The target is a plasmid stabilization system protein of the RelE/ParE family, from Actinobacillus: MLPKTIIYTPQAQRNLIEIAHNIVDFAGLESAIKVIGYIRKSVNLLAEFPEMGVQGIVKGTREIYPRRYRVVYKETEQNIIIITIMHGKRLYPR

The starting design is an 84-residue minibinder: MENLGFYKIPDVEGMPIPEVYALAAVKIGFHGEVFGESSSKEAKKLAKKIEKVKKSKDKKDEEKVKKEIKDFIVDFIEELKKKQ

Predicted structure:
């Protein structure tokens, strides 16, 4: 069985930039680089282990929590779709 | 393995400088994960230069570092294309 392809939605891509922006402002560029790298490393595991996340609040999704960020994803036959990424204290799904 | 749309070249020259720095952090963080070296020399040098320019807020230095960030992203995308 081949690993699934990971796709970041346009929203998830914007979420990463927002997260990086906030970390650069609060803790500096090096900290932002490390957190982004860790999030991506955690997400890459989903290609081989799509069920590692817990069942999400929104039906049909799953979630992982790298560095206390909420990563919401869904699995299809060929893909892992990263839907949104946010700090764990942000309101979700609203 | 990855969404290639995420590696398109952005319009860095039209971006406000804080967004450019955030974009740089994302691309540098991704670079370290893709190539197995989270602390490549070029990425580290760029990160330190960005921190210096962020503190000084010198407008000429800001424009120079935007070009360096764009060049880093272009090189990263070219390396990805060779890998695939």
């Amino acid at each position: 069985m081949l690993p699934k392809t990971i796709i970041y939605t346009p929203q998830a891509q914007r979420n990463l930039i927002e997260i990086a922006h906030n970390i650069v402002d609060f803790a500096g560029l090096e900290s932002a680089i490390k957190v982004i790298g860790y999030i991506r490393k955690s997400v890459n595991l989903l290609a081989e282990f799509p069920e590692m996340g817990v069942q999400g609040i929104v039906k049909g999704t799953r979630e992982i929590y790298p560095r206390r960020y909420r990563v919401v994803y869904k699995e299809t036959e060929q893909n892992i779709i990263i839907i949104t990424i946010m700090h764990g204290k942000r309101l979700y799904p609203r | 393995m990855e969404n290639l749309g995420f590696y398109k070249i952005p319009d860095v020259e039209g971006m406000p400088i804080p967004e450019v720095y955030a974009l740089a952090a994302v691309k540098i963080g991704f670079h370290g994960e893709v190539f197995g070296e989270s602390s490549s020399k070029e990425a580290k040098k760029l990160a330190k230069k960005i921190e210096k320019v962020k503190k000084s807020k010198d407008k000429k230095d800001e424009e120079k570092v935007k070009k360096e960030i764009k060049d880093f992203i272009v090189d990263f995308i070219e390396e990805l294309k060779k890998k695939q």

The site is mostly helical. Target residues L16, I17, A20, V24, L29, A32, I33 and I36 form a nonpolar surface, with polar H21 and charged R40 alongside. The binder meets it with two helices and an N-terminal loop. Each step is compared with the baseline, the best design so far. All structures and outcomes here are computed predictions, untested by experiment.

## Step 1: N3R

Q: N3, in the binder's loop, makes a backbone-to-backbone hydrogen bond with target I6. What does N3R do?

A: It ranks about the same, so the baseline stays. R3 only grazes target I7, Y8 and Q13. The hydrogen bond goes, as does binder E2's salt bridge to target R40, suggesting that neither is essential.

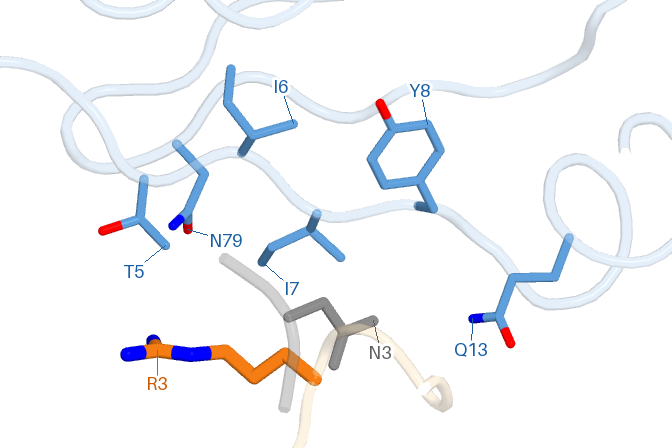
N3R, with the old side chain in gray, the new in orange, and target residues including I6, I7, Y8 and Q13 in blue. Only one of the repeated predictions is pictured each time, with dashes for its possible hydrogen bonds; the description keeps to bonds found in a majority of the models.

## Step 2: A22E and E51D

Q: On binder helix 1, A22 rests against target A20 and H21. On helix 2, E51 touches target L29 and hydrogen-bonds to its backbone. How do A22E and E51D fare together?

A: The pair ranks far worse, and the binder cannot be placed reliably. Glutamate may crowd a tight spot with charge, or the shorter aspartate may miss the backbone.

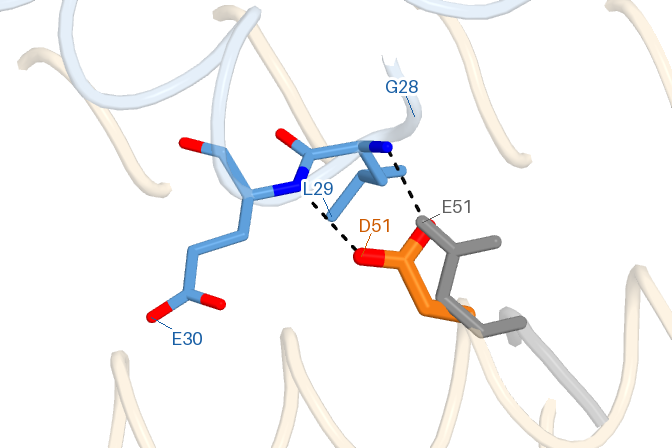
E51D beside target G28, L29 and E30.

## Step 3: V26M and K54I

Q: Binder V26, on helix 1, sits among target L16, I17 and I36, while K54, on helix 2, leans on target V24. What comes of V26M with K54I?

A: This variant ranks far worse. M26 keeps the same partners, but I54 only brushes V24. Binder A22 gains target I17, while the loop loses contacts with target I6, L16 and R40. A longer methionine might shift the helix, or isoleucine might lack lysine's reach.

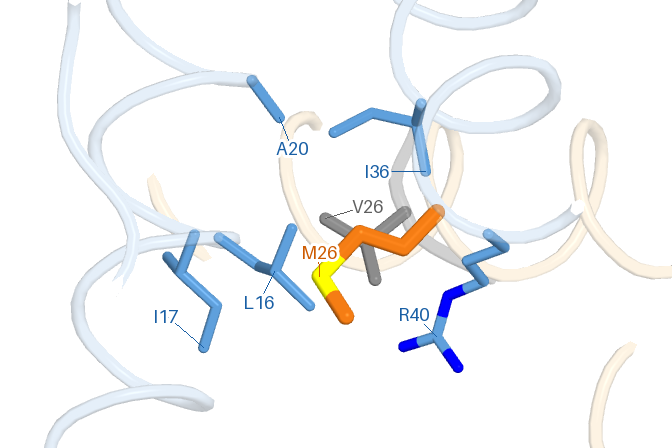
V26M among target L16, I17, A20, I36 and R40.

## Step 4: F30V

Q: The ring of binder F30, on helix 1, meets target Y8, L16, I36 and R40. What is the effect of F30V?

A: On its own, this swap ranks far worse. V30 has no lasting contact with the target, and binder V26 loses target L16. Valine is hydrophobic too, but probably too short to reach across from here.

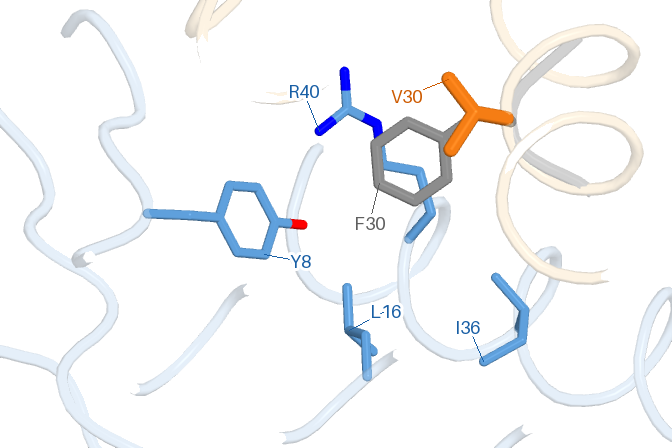
F30V with target Y8, L16, I36 and R40.

## Step 5: A25F

Q: Binder A25, on helix 1, lies against target A32. What happens with A25F?

A: The design ranks far worse, with no dependable bound arrangement. Two alanines in contact imply closely spaced backbones, which likely leave no room for a ring.

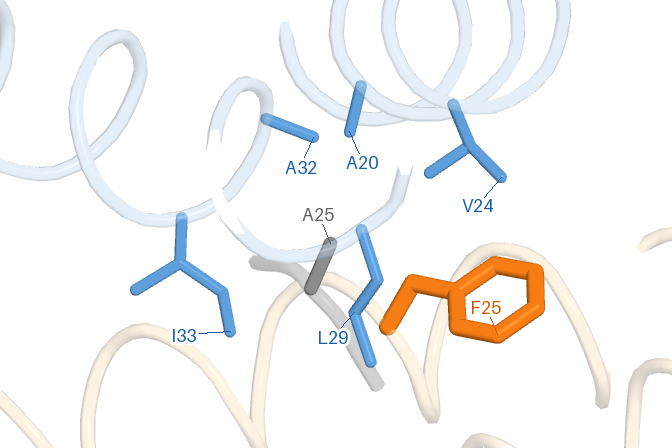
A25F with target A20, V24, L29, A32 and I33.

## Step 6: F30Y and E33Q

Q: Binder F30 touches target Y8, L16, I36 and R40, and E33, a turn further along, touches target G37, R40 and K41. Where do F30Y and E33Q land?

A: Together they rank worse. Y30 retains only R40, Q33 lies against R40 and hydrogen-bonds to target N44, and binder V26 loses L16. Removing a negative charge beside R40 and K41 may be the cost, though the two swaps cannot be separated here.

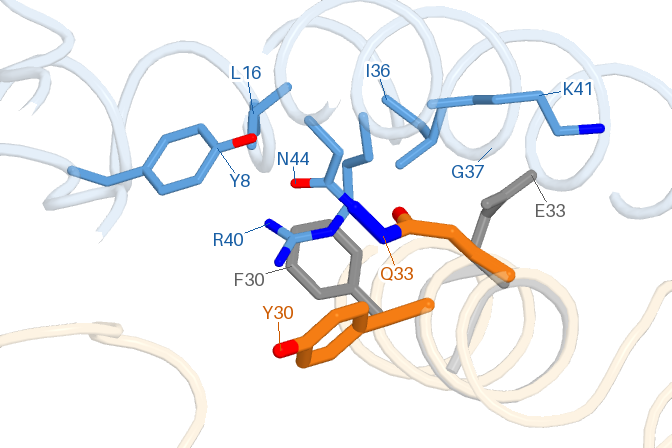
E33Q and F30Y with target Y8, L16, I36, R40, K41 and N44.

## Step 7: D11K and A25P

Q: Binder D11 sits in a loop without a regular target partner, while A25 faces target A32. What about D11K plus A25P?

A: The result ranks far worse, and the prediction settles on no trustworthy complex. Proline is the likelier cause, since it lacks the backbone NH that a helix uses for hydrogen bonding.

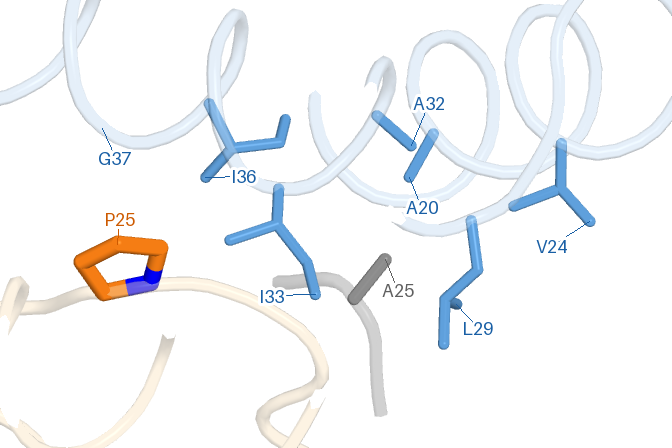
A25P, laid onto the earlier design's pose, near target A20, V24, L29, A32 and I33.

## Step 8: A22S and E51Q

Q: Binder A22 contacts target A20 and H21, and E51 bonds to the backbone of target L29. How does A22S with E51Q compare?

A: It ranks worse. S22 hydrogen-bonds to H21 but gives up A20, Q51 preserves the L29 contacts, and binder E2 loses its salt bridge. A new hydrogen bond may not repay lost nonpolar packing, although the charge removed at 51 could also matter.

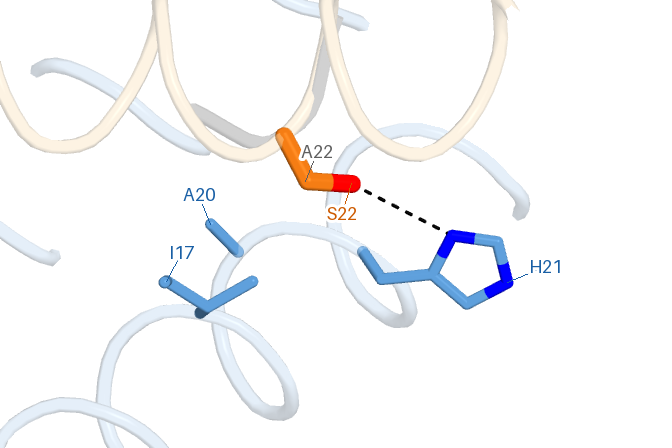
A22S beside target I17, A20 and H21.

## Step 9: G29A

Q: Binder G29, within helix 1, only skims target I33, I36 and G37. What does G29A change?

A: The swap ranks better and joins the baseline. A29 nestles against I33 and I36, and its backbone hydrogen-bonds to target R40. Binder L23 gains target I17 and E33 forms a salt bridge with R40, while the loop loses its links to target I6, L16 and R40. The added methyl probably fills a nonpolar gap and steadies the helix, which glycine tends to loosen.

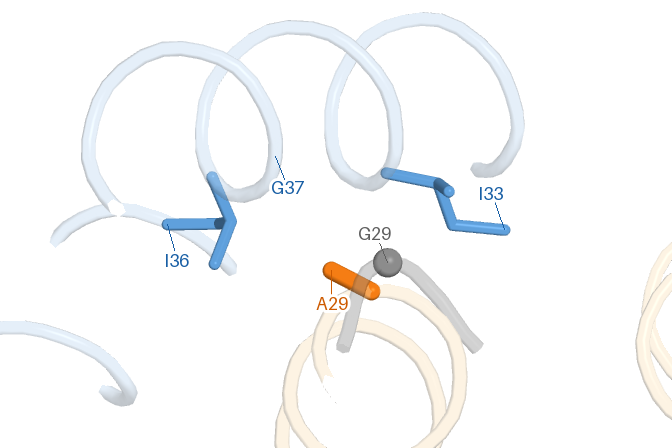
G29A facing target I33, I36 and G37.

## Step 10: F6M and E37D

Q: In the binder's loops, F6 now touches target Y8 and Q13, with a backbone hydrogen bond to Q13, and E37 has no consistent partner. What follows from F6M and E37D?

A: The combination ranks worse. Neither new residue holds on to the target. Binder V26 picks up target I36, but L23 loses target I17, and E33 loses its bonds to target R40 and N44. The ring may help seat this baseline, but the shorter acid at 37 could be responsible instead.

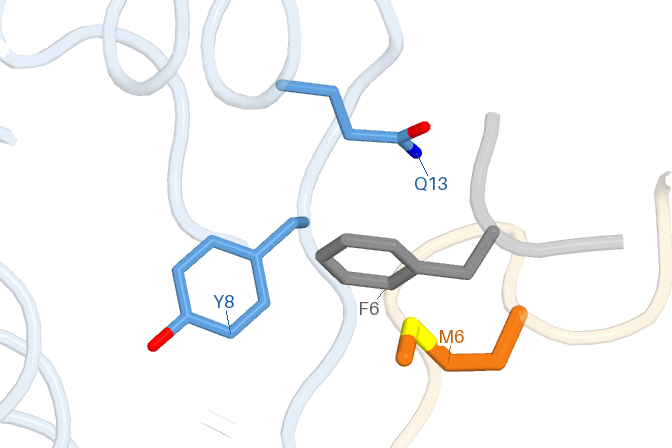
F6M near target Y8 and Q13.

## Step 11: I28F and E51W

Q: Binder I28, on helix 1, presses on target I33. E51 touches target L29 and bonds to the backbone of both L29 and E30. How do I28F and E51W turn out?

A: They rank far worse, leaving the binder's position uncertain. Either ring could be too bulky, and tryptophan cannot accept hydrogen bonds as glutamate does.

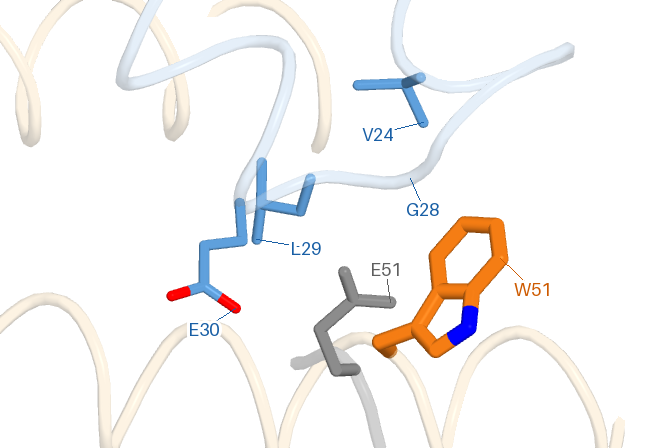
E51W with target V24, G28, L29 and E30.

## Step 12: L4S and E33L

Q: Binder L4, in the loop, grazes target Q13. E33 lies along target R40, forms a salt bridge with it and hydrogen-bonds to target N44. What do L4S and E33L do?

A: This design ranks worse. S4 makes no stable contact, while L33 rests on target G37 and R40 and binder V26 gains target I36. That packing probably cannot replace glutamate's polar bonds, though L4S may contribute.

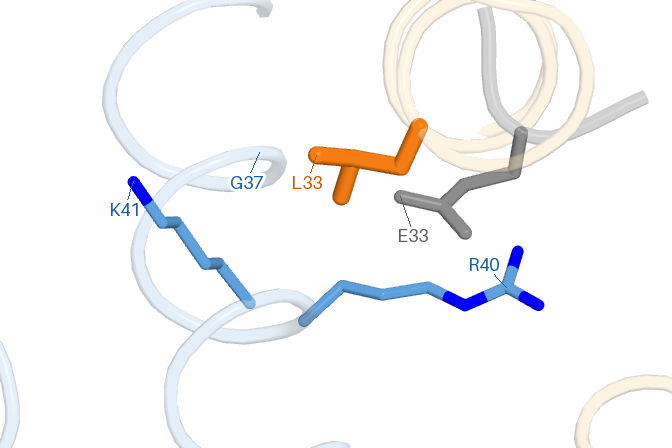
E33L with target G37, R40 and K41, the old binder laid onto the new pose.

## Step 13: F30Y and K54R

Q: Binder F30 still meets target Y8, L16, I36 and R40, and K54 meets target V24. What is the verdict on F30Y with K54R?

A: The pair ranks better, and both swaps carry forward. Y30 touches only R40, and R54 keeps V24. Binder E2 gains Y8 and a salt bridge to R40, and A25 regains target A32. Meanwhile, binder L23 leaves target I17, A29 loses its bond to R40, and E33 no longer lies along R40.

These contacts do not clearly explain the gain. F30Y also appears in step 6, so the different outcome may reflect its partner swap or the presence of A29.

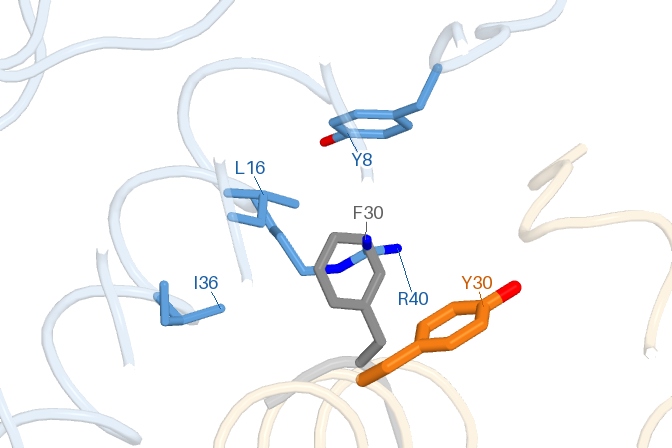
F30Y with target Y8, L16, I36 and R40.

## Step 14: L4I and A22V

Q: Binder L4 brushes target Q13, and A22 sits against target A20 and H21. Where does L4I with A22V fall?

A: It ranks far worse. I4 has no persistent contact, and V22 adds target I17. Binder P18 loses H21, E2 loses target Y8, and A25 moves from target A32 to L29. Branched valine may wedge helix 1 out of position, though it is not tested alone.

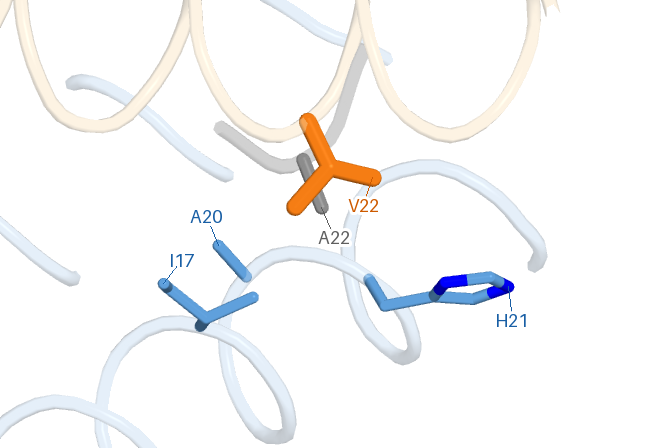
A22V beside target I17, A20 and H21.

## Step 15: A25Y and A47V

Q: Binder A25 contacts target A32, while A47, on helix 2, skims target L29, E30 and I33. What happens with A25Y and A47V?

A: The variant ranks far worse and yields no credible docked structure. Crowding at 25 would fit the result for A25F, and valine may add to it.

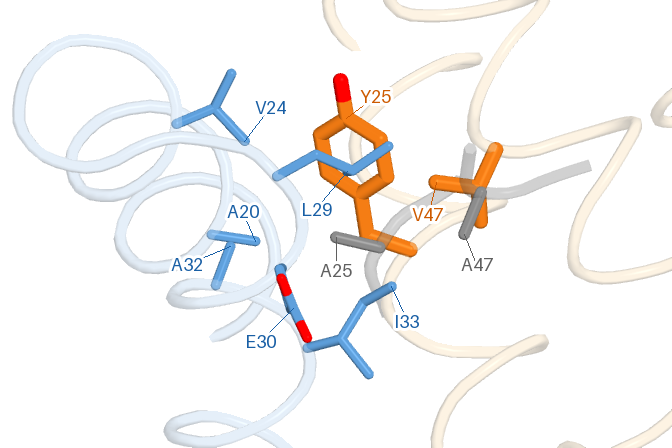
A25Y and A47V with target A20, V24, L29, E30, A32 and I33.

## Step 16: V20A

Q: Binder V20, on helix 1, has no regular contact with the target. How does V20A fare?

A: The ranking is essentially unchanged, and the baseline keeps valine. The alanine does not engage the target either, so this position seems to matter little to the interface.

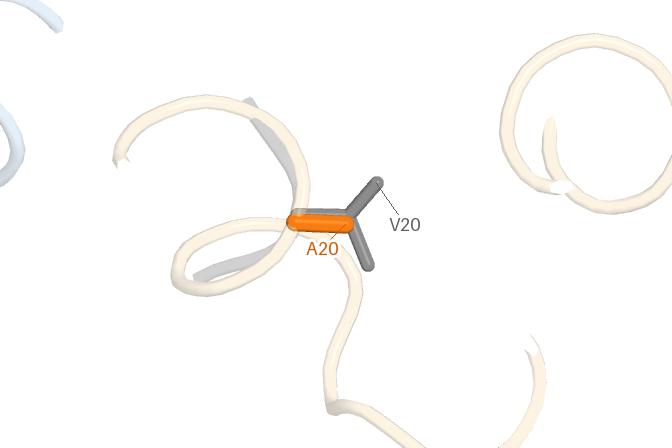
V20A, with no target residue close enough to draw.

## Step 17: F6Q and G32Y

Q: In this baseline, neither binder F6, in the loop, nor G32, on helix 1, touches the target consistently. What do F6Q and G32Y bring?

A: The design ranks better and becomes the baseline. Y32 lies against target I33, Q6 grazes target Q13, and binder A25 loses target A32. Tyrosine plausibly extends the nonpolar interface while replacing a flexible glycine, but glutamine may also suit an exposed loop, so neither gets sole credit.

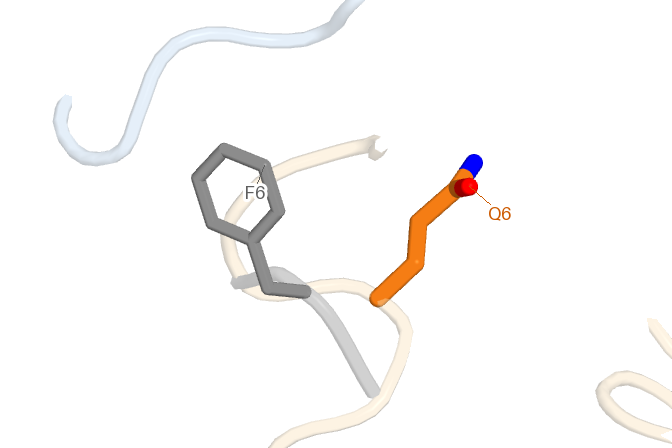
F6Q, with the old binder laid onto the new pose and no target residue near enough to draw.

## What this target wants

The best design carries F6Q, G29A, F30Y, G32Y and K54R, and ranks far better than the start, with a confidently predicted interface: MENLGQYKIPDVEGMPIPEVYALAAVKIAYHYEVFGESSSKEAKKLAKKIEKVRKSKDKKDEEKVKKEIKDFIVDFIEELKKKQ

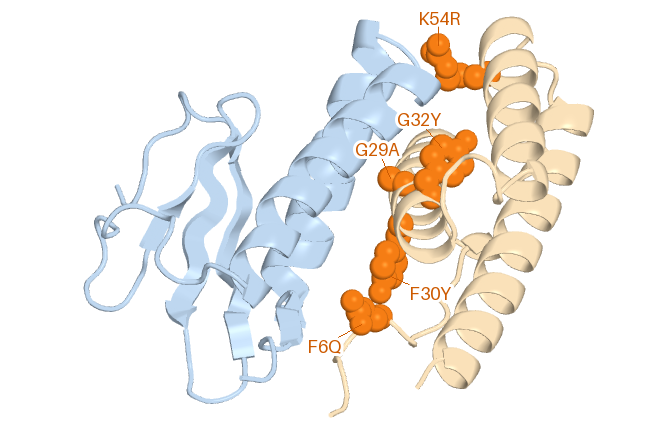
The final complex, with the target in pale blue, the binder in pale orange and side chains that differ from the start as orange spheres.

The predictions favor a binder whose first helix lies close against the target's nonpolar surface, with alanine at 22, 25 and 29. Single swaps show that alanine outranks glycine at 29 and phenylalanine at 25, while the evidence at 22 comes from pairs. Around these small residues, binder V26 covers target L16, I17 and I36, I28 and Y32 share target I33, and P18 meets target H21.

Near target R40, the favored side chains are an aromatic ring at binder position 30 and a glutamate at 33, which also bonds to target N44. On helix 2, the best design has nonpolar I50 against target L29, E51 accepting a hydrogen bond from that residue's backbone, and the long R54 reaching target V24. Binder N3 touches target I7, but loop contacts come and go and appear less central.

The predictions argue against bulk or proline at 25 and a short side chain at 30. More tentatively, they disfavor larger or polar residues at 22 and replacing the glutamates at 33 and 51.